Researcher: The target is a YgjP-like metallopeptidase domain-containing protein from Actinomycetes.

Target sequence: MAARNNNSDNNSDSTSAGNSGGRRPGGAPGAVPAVTPLTTADGAPVVVRRSARRRRTVAAFWEDGTAVVAIPASFSRAQEREWVHRMLEKLRLQGARGPRGSGRRRPRSDADLAAHAAVLSAKYLGGRAVPSSVRWVTNQNSRWGSATPSEGTIRLSTKLQPMPQWVIDYVLLHELAHLLVAGHDAAFWRLLAAYPETERAKAFLEGVSFATSRGLGPGGGYDEAPDGTEIPAGAN

Starting minibinder: MSEELKSIIEELSSLDLDEYLEKGIVEEFRFKFLKKPYIFLILIDSVIFTNSDGNEYEFDYEEFKEFLKLFIKSLIREEEEQ

Predicted structure:
């Protein structure tokens, strides 16, 4: 009898709803945070946009530091809450994944790098930094990255490729910010302040430069620690 | 061809992958056809397809464009065989 096997004990859990004893003394575990879908896990604002033209799709993207989730106008409030949560997680994972959808993957091609730059620009710079090209270069020994704002071009040293993704992200975001702000003044650092790994990445790159330079002999550590317009490449 | 299938094909055929790449859009398109669920998750420079058995396949955009042609043909053939 297929019907009995299908139904026999599936409904046994309904008793949890009928607890007539009322209160549980164990306190409220805060099973669901009261956080509405108005902020991301990182505290960025969230806006839900409903569209009558959407039937089968939900989209998420960054717009001026705000996470936008676009849903069908026909969604119930329950569907909205579920889908907003789901899509914000996917947007977060895209920012961490790099090409091919793995957090361990690093952009290896110019296309991968350009795609990743678009994600970083959307997430941290409101999509305002739109380079005309982003490329890996091998002939950039004096710096980790460079930008030519008048042409909208960005170049990153291939020496970054074995480094952690959060270091590569920092360098790329640094160069993207130069398309918007020319110097390293307060406006520039305000743009980078949104990236939580900025200080960690700077320290990592300084450590790499130190290890490769071997030039920290007597004389101290003022071997051009510039307030500088570019991130120093390794000594070689 | 049913109106349901026509609508699905129109939505799949209207994807502008260059726009997704340029704007960093994450988009999920999901539907059922002949009671079988399908999911396309469009990410920057890749698409993850989930078939009716729940198996996931990851494509770059060029692979996806070719896959999509075959997938649409398979839906049409499956409906004609009903």
């Amino acid at each position: 009898m297929a019907a009995r096997n299908n139904n026999s004990d599936n409904n046994s859990d309904s008793t949890s709803a009928g607890n007539s004893g009322g209160r549980r003394p164990g306190g409220a575990p805060g099973a669901v945070p009261a956080v509405t879908p108005l902020t991301t896990a990182d505290g960025a604002p969230v806006v839900v946009r409903r569209s009558a033209r959407r039937r089968r799709t939900v989209a998420a993207f960054w717009e001026d530091g705000t996470a936008v989730v676009a849903i069908p106008a026909s969604f119930s409030r329950a569907q909205e809450r579920e889908w907003v949560h789901r899509m914000l997680e996917k947007l977060r994972l895209q920012g961490a994944r790099g090409p091919r959808g793995s957090g361990r993957r690093r952009p290896r091609s110019d296309a991968d790098l350009a795609a990743h730059a678009a994600v970083l620009s959307a997430k941290y710079l409101g999509g305002r930094a739109v380079p005309s090209s982003v490329r890996w270069v091998t002939n950039q020994n004096s710096r980790w990255g460079s930008a030519t704002p008048s042409e909208g071009t960005i170049r990153l040293s291939t020496k970054l490729q074995p480094m952690p993704q959060w270091v590569i992200d920092y360098v790329l975001l640094h160069e993207l910010a130069h398309l918007l702000v020319a110097g390293h003044d307060a406006a520039f650092w305000r743009l980078l302040a949104a990236y939580p790994e900025t200080e960690r990445a700077k320290a990592f790159l300084e450590g790499v430069s130190f290890a490769t330079s071997r030039g920290l002999g007597p004389g101290g550590g003022y071997d051009e620690a510039p307030d500088g317009t570019e991130i120093p490449a390794g000594a070689n | 061809m049913s109106e349901e299938l026509k609508s699905i094909i129109e939505e799949l055929s209207s994807l502008d992958l260059d726009e997704y790449l340029e704007k960093g859009i994450v988009e999920e398109f999901r539907f059922k056809f002949l009671k079988k669920p399908y999911i396309f998750l469009i990410l920057i420079d890749s698409v993850i397809f989930t078939n009716s058995d729940g198996n996931e396949y990851e494509f770059d955009y060029e692979e996806f464009k070719e896959f999509l042609k075959l997938f649409i043909k398979s839906l049409i053939r499956e409906e004609e065989e009903q």

Modeller: All structures and binding outcomes here come from computed models of the complex, not measurements.

Researcher: True or false: mutating the binder's first strand, E to Q at position 27, E to D at 28, F to R at 29 and R to L at 30, would cost binding.

Modeller: True, predicted binding falls sharply, and no reliable pose emerges. The original strand pairs its backbone with the target's R56 and V58, while E27 and E28 form salt bridges with target R54 and K90. Neutralizing one acid and shortening the other may weaken that anchoring, though no mutation is isolated.

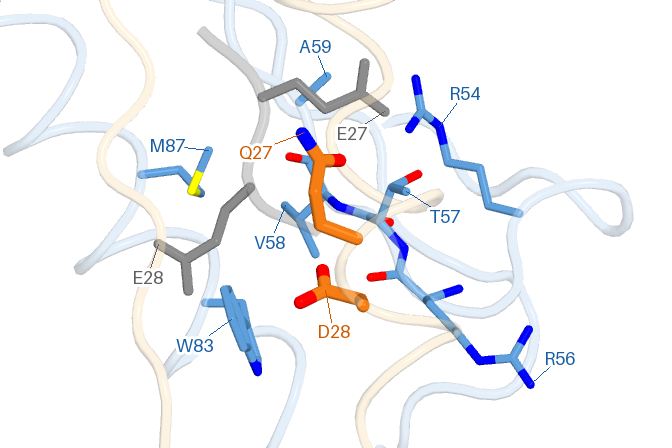
E to Q at 27 and E to D at 28 near target R54, T57 and W83, with old side chains gray, new ones orange and target residues blue. Here and below, any dashes link polar atoms that lie close in one sampled model; the text goes by what most predictions agree on, which may be fewer bonds.

Researcher: Should I expect E to K at position 27 and E to L at 58 to leave binding intact, or change it?

Modeller: Change it, much for the worse, with no convincing complex predicted. These glutamates pair with the target's R54 and R97. Lysine would probably repel arginine, and leucine cannot balance its charge.

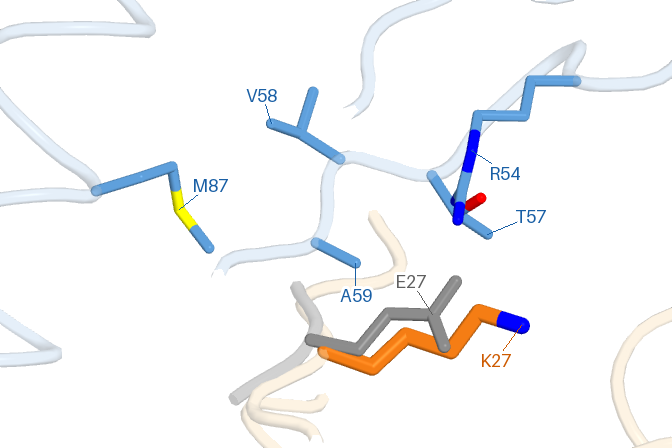
E to K at 27 near target R54 and T57.

Researcher: Hypothetically, would E to R at position 11, R to Q at 30, F to H at 31 and E to I at 58 make binding worse or better?

Modeller: Far worse, in the prediction, with no dependable pose. Binder E11, in the first helix, pairs with target R56, and E58, in the fourth strand, with R97. Removing these acids plausibly spoils the charge match.

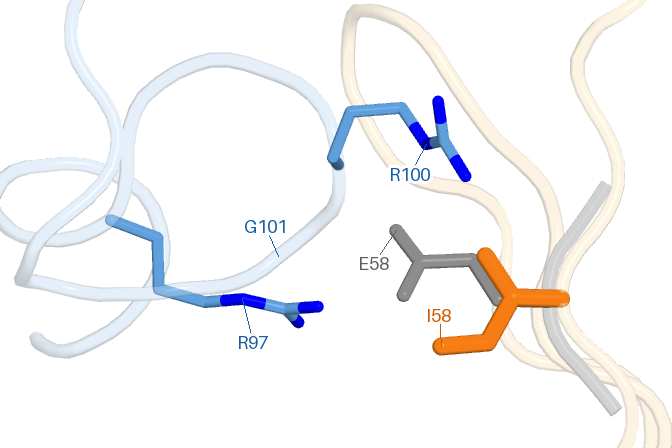
E to I at 58 near target R97 and R100.

Researcher: True or false: E to P at position 4 and L to V at 43 would weaken binding.

Modeller: False; predicted binding is retained, so the parent stays. Old and new side chains only graze the target, at R56 for position 4 and at Q94 and R97 for 43, so little seems at stake.

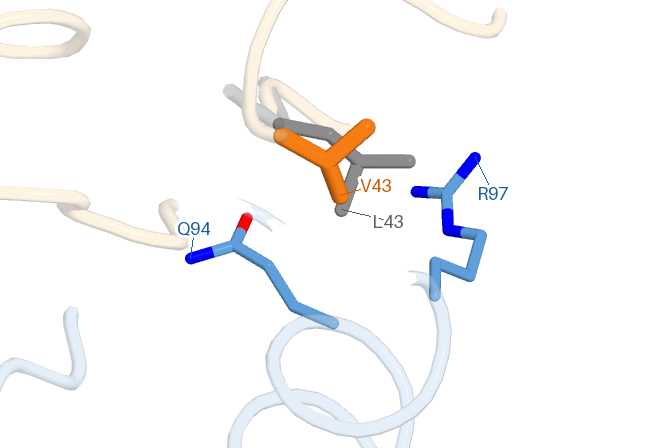
L to V at 43 near target Q94 and R97.

Researcher: Should I expect F to M at position 29, K to E at 36, I to P at 44 and Y to F at 57 to change binding?

Modeller: Yes, for the better in the model, and this candidate becomes the parent. Methionine keeps phenylalanine's packing against target R56 and T57. Proline, in a loop, still rests on target Q94 but loses the backbone hydrogen bond. The other mutations make no lasting contact, so the contacts don't explain the gain.

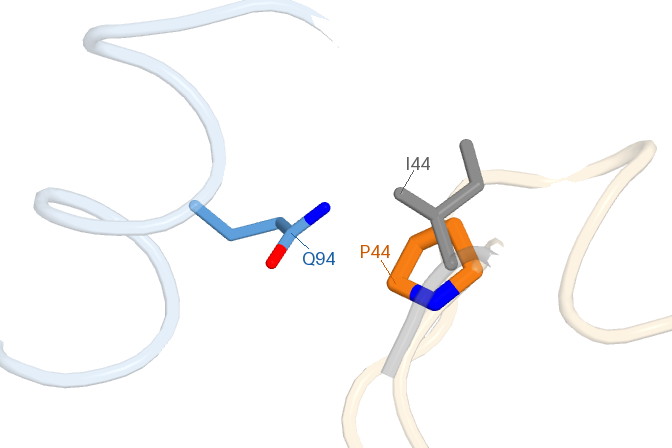
I to P at 44 beside target Q94.

Researcher: Would E to S at position 4, G to A at 24, F to Y at 31 and E to Y at 56 make binding worse or better?

Modeller: Much worse, with no credible pose predicted. Binder G24 sits in a loop near target A60 and F61, and F31 lies against target R56. Added bulk might crowd either spot, but the cause is unresolved.

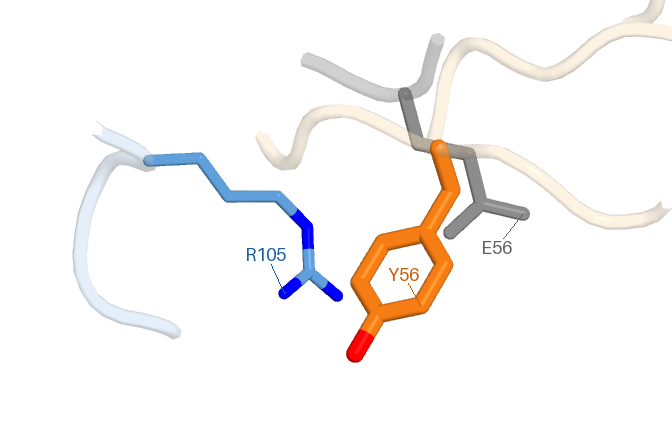
E to Y at 56 near target R105.

Researcher: True or false: E to M at position 11 and P to R at 44 would cost binding.

Modeller: False; computed binding holds, and the parent is kept. Methionine still packs against target R56 without the salt bridge, while arginine restores the backbone hydrogen bond to target Q94. These effects may offset each other.

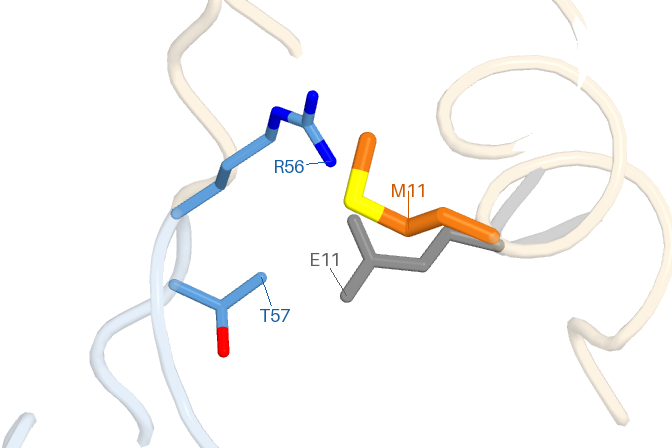
E to M at 11 near target R56 and T57.

Researcher: Would E to Q at position 11, V to W at 26, F to K at 67 and L to F at 70 leave binding intact?

Modeller: No, predicted binding drops steeply, leaving no trustworthy pose. Binder V26 pairs its backbone with target A60 and nestles against L91 and Q94, where tryptophan may not fit. Lysine at 67 could also disturb the binder's third helix.

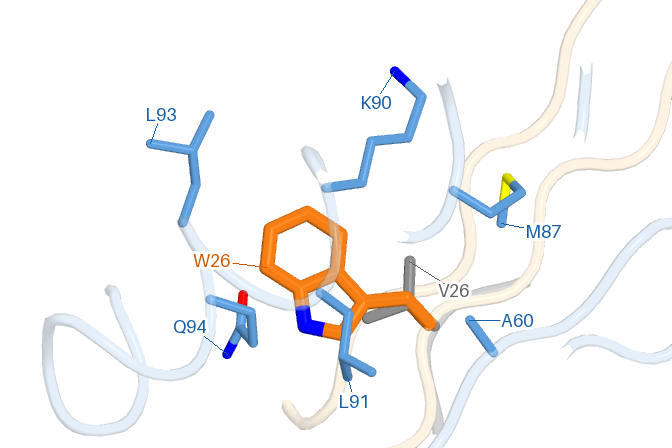
V to W at 26 near target A60, L91 and Q94.

Researcher: Hypothetically, would G to N at position 24, E to F at 27, L to R at 70 and R to K at 77 help or hurt?

Modeller: Hurt, according to the model. Phenylalanine still touches target T57 but gives up the salt bridge to R54 and the packing on A59, a plausible cause. The other positions have little or no target contact.

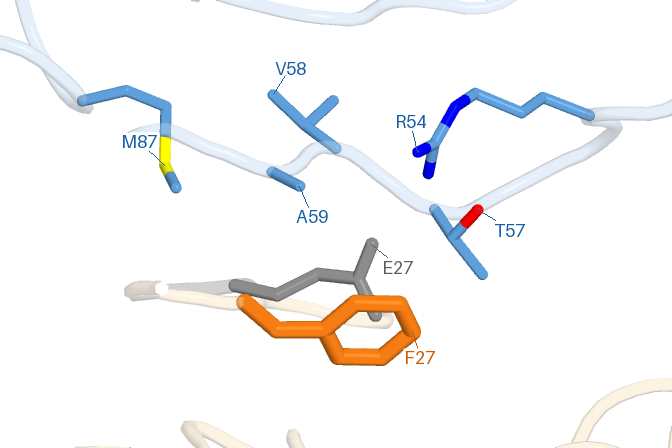
E to F at 27 near target R54, T57 and A59.

Researcher: True or false: P to G at position 44 and K to F at 73 would reduce binding.

Modeller: False; it gains predicted binding and becomes the parent. Glycine trades proline's packing for a backbone hydrogen bond to target Q94. As the pose shifts, binder G24 also bonds to Q94, and V26 gains packing against target M87 and K90. F73, in the third helix, makes no steady contact, yet neither mutation can be credited alone.

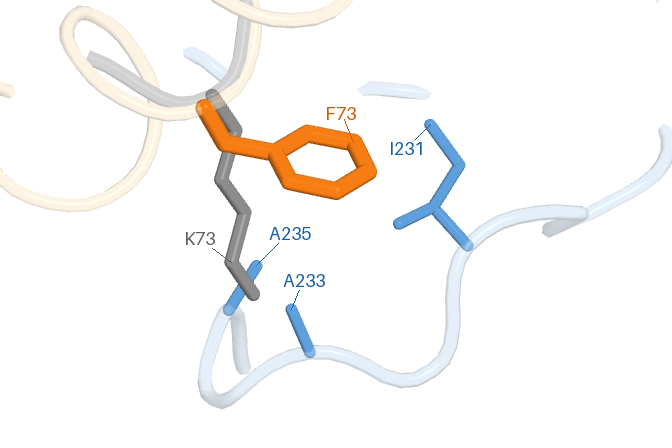
K to F at 73 with target I231, A233 and A235.

Researcher: Should I expect F to W at position 57, F to N at 71, L to R at 75 and E to W at 78 to change binding?

Modeller: Yes, for the worse, as modelled. W57 newly reaches target W166 and F204, but binder S7 loses its hydrogen bonds to target R55 and R56. Polar replacements at 71 and 75 might also loosen the binder's fold.

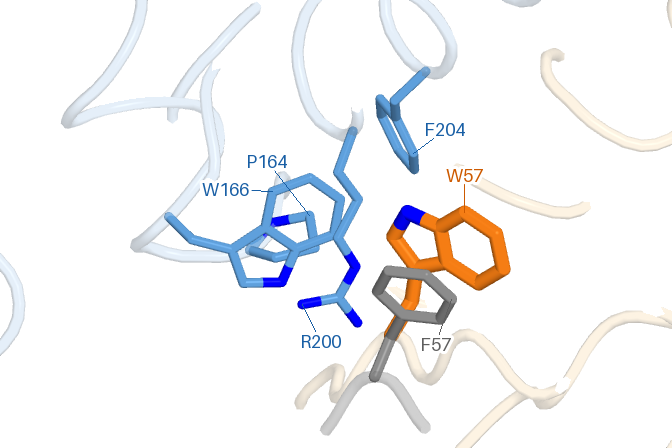
F to W at 57 near target W166 and F204.

Researcher: Would K to R at position 23 and S to Q at 74 make binding worse or better?

Modeller: Neither, in the prediction, so the parent stands. Binder K23, in the second helix, only brushes target F61, and neither replacement holds a steady contact.

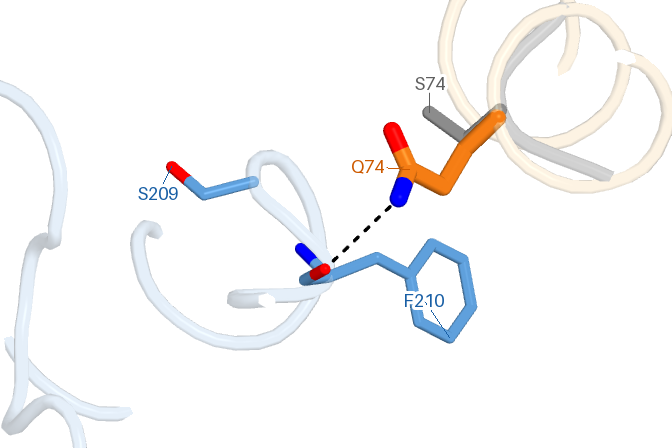
S to Q at 74 with target S209 and F210.

Researcher: True or false: I to K at position 8, F to H at 73, L to M at 75 and R to Y at 77 would cost binding.

Modeller: True, and the predicted loss is large. H73 gains packing on target A211, and Y77 a hydrogen bond to target E206. But K8 largely loses isoleucine's contact with target R56, perhaps through repulsion, and binder S7 and M29 lose theirs too. The new contacts apparently cannot compensate.

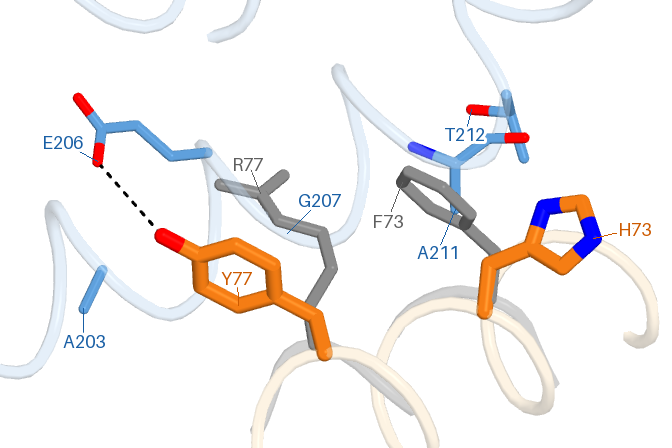
F to H at 73 and R to Y at 77 near target E206 and A211.

Researcher: Should I expect L to E at position 70 and E to A at 78 to leave binding intact?

Modeller: Yes, computed binding is similar, and the parent remains. Position 70 swaps a glancing contact with target T212 for one with K159, while 78 stays out of steady contact.

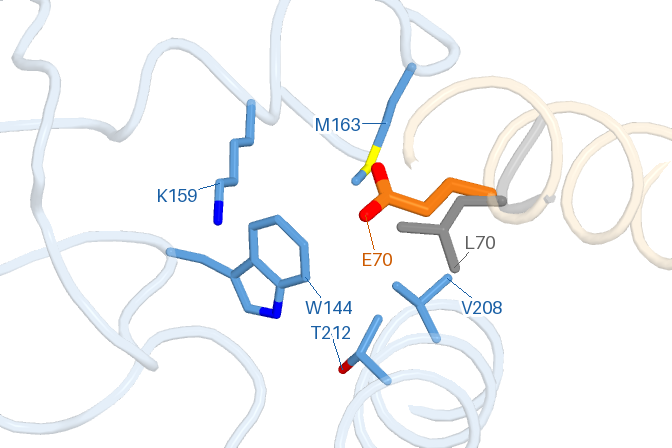
L to E at 70 near target K159 and T212.

Researcher: Would L to E at position 70 with S to Q at 74 be worse or better?

Modeller: Neither, the model suggests, so neither mutation is kept. These third-helix replacements have no lasting target contact, which may explain the tolerance.

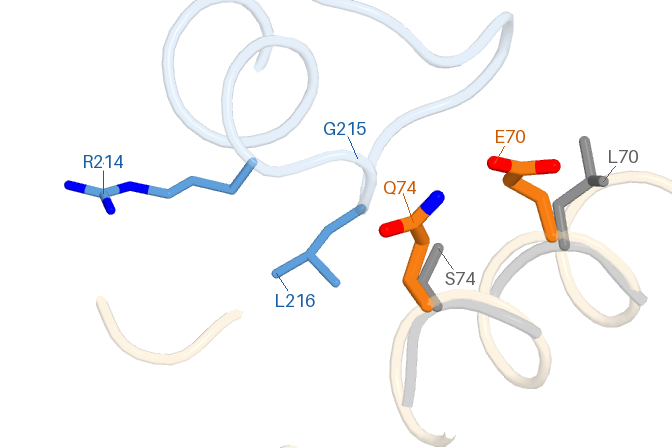
L to E at 70 and S to Q at 74 with target R214 and L216.

Researcher: True or false: G to P at position 44 and S to A at 46 would weaken binding.

Modeller: False; predicted binding is retained, and the parent stays. Proline packs on target Q94, the backbone bonds to it disappear, and binder R77 gains a salt bridge with target E206. Position 46 remains peripheral. Glycine therefore seems dispensable, which cautions against crediting it with the earlier gain.

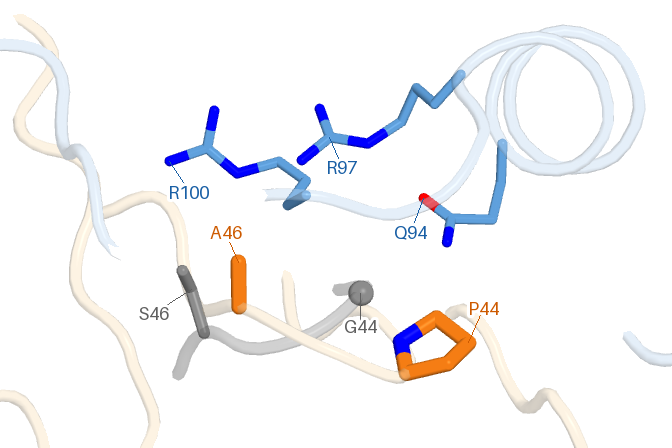
G to P at 44 and S to A at 46 near target Q94 and R97.

Researcher: Which design is best overall?

Modeller: The one carrying M29, E36, G44, F57 and F73. Its modelled interface is confident, and its predicted binding far exceeds the starting design's.

Final sequence: MSEELKSIIEELSSLDLDEYLEKGIVEEMRFKFLKEPYIFLILGDSVIFTNSDGNEFEFDYEEFKEFLKLFIFSLIREEEEQ

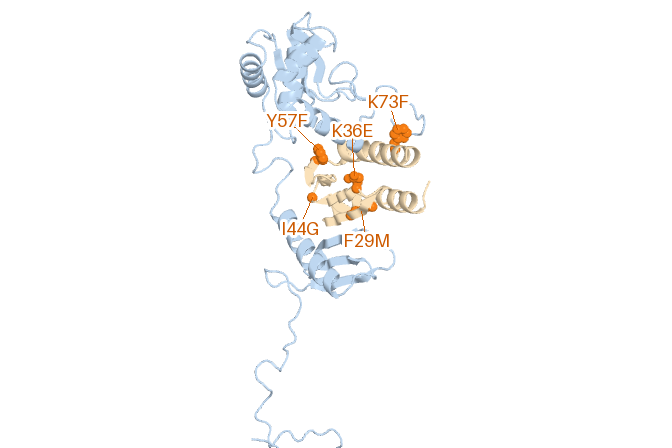
The final complex, with the target pale blue, the binder pale orange and side chains that differ from the start as orange spheres.

Researcher: What does this target want from a binder?

Modeller: The predictions favor a strand at binder positions 26 to 30, paired with the backbone of target R56, V58 and A60. It carries a compact hydrophobe at 26, glutamates at 27 and 28, and methionine or phenylalanine at 29. Binder S7, I8 and E11 hold target R56 through hydrogen bonding, packing and charge, although methionine appears tolerable at 11. Acids at 58, 60 and 63 meet target R97 and R100, while loop position 44 accepts varied residues beside Q94.

Since most mutations come in groups, the warnings are inferences: avoid removing the acids at 27 and 58, placing positive charges at 8 or 11, enlarging 24 or 26, or gaining peripheral contacts at the expense of the grip on target R56.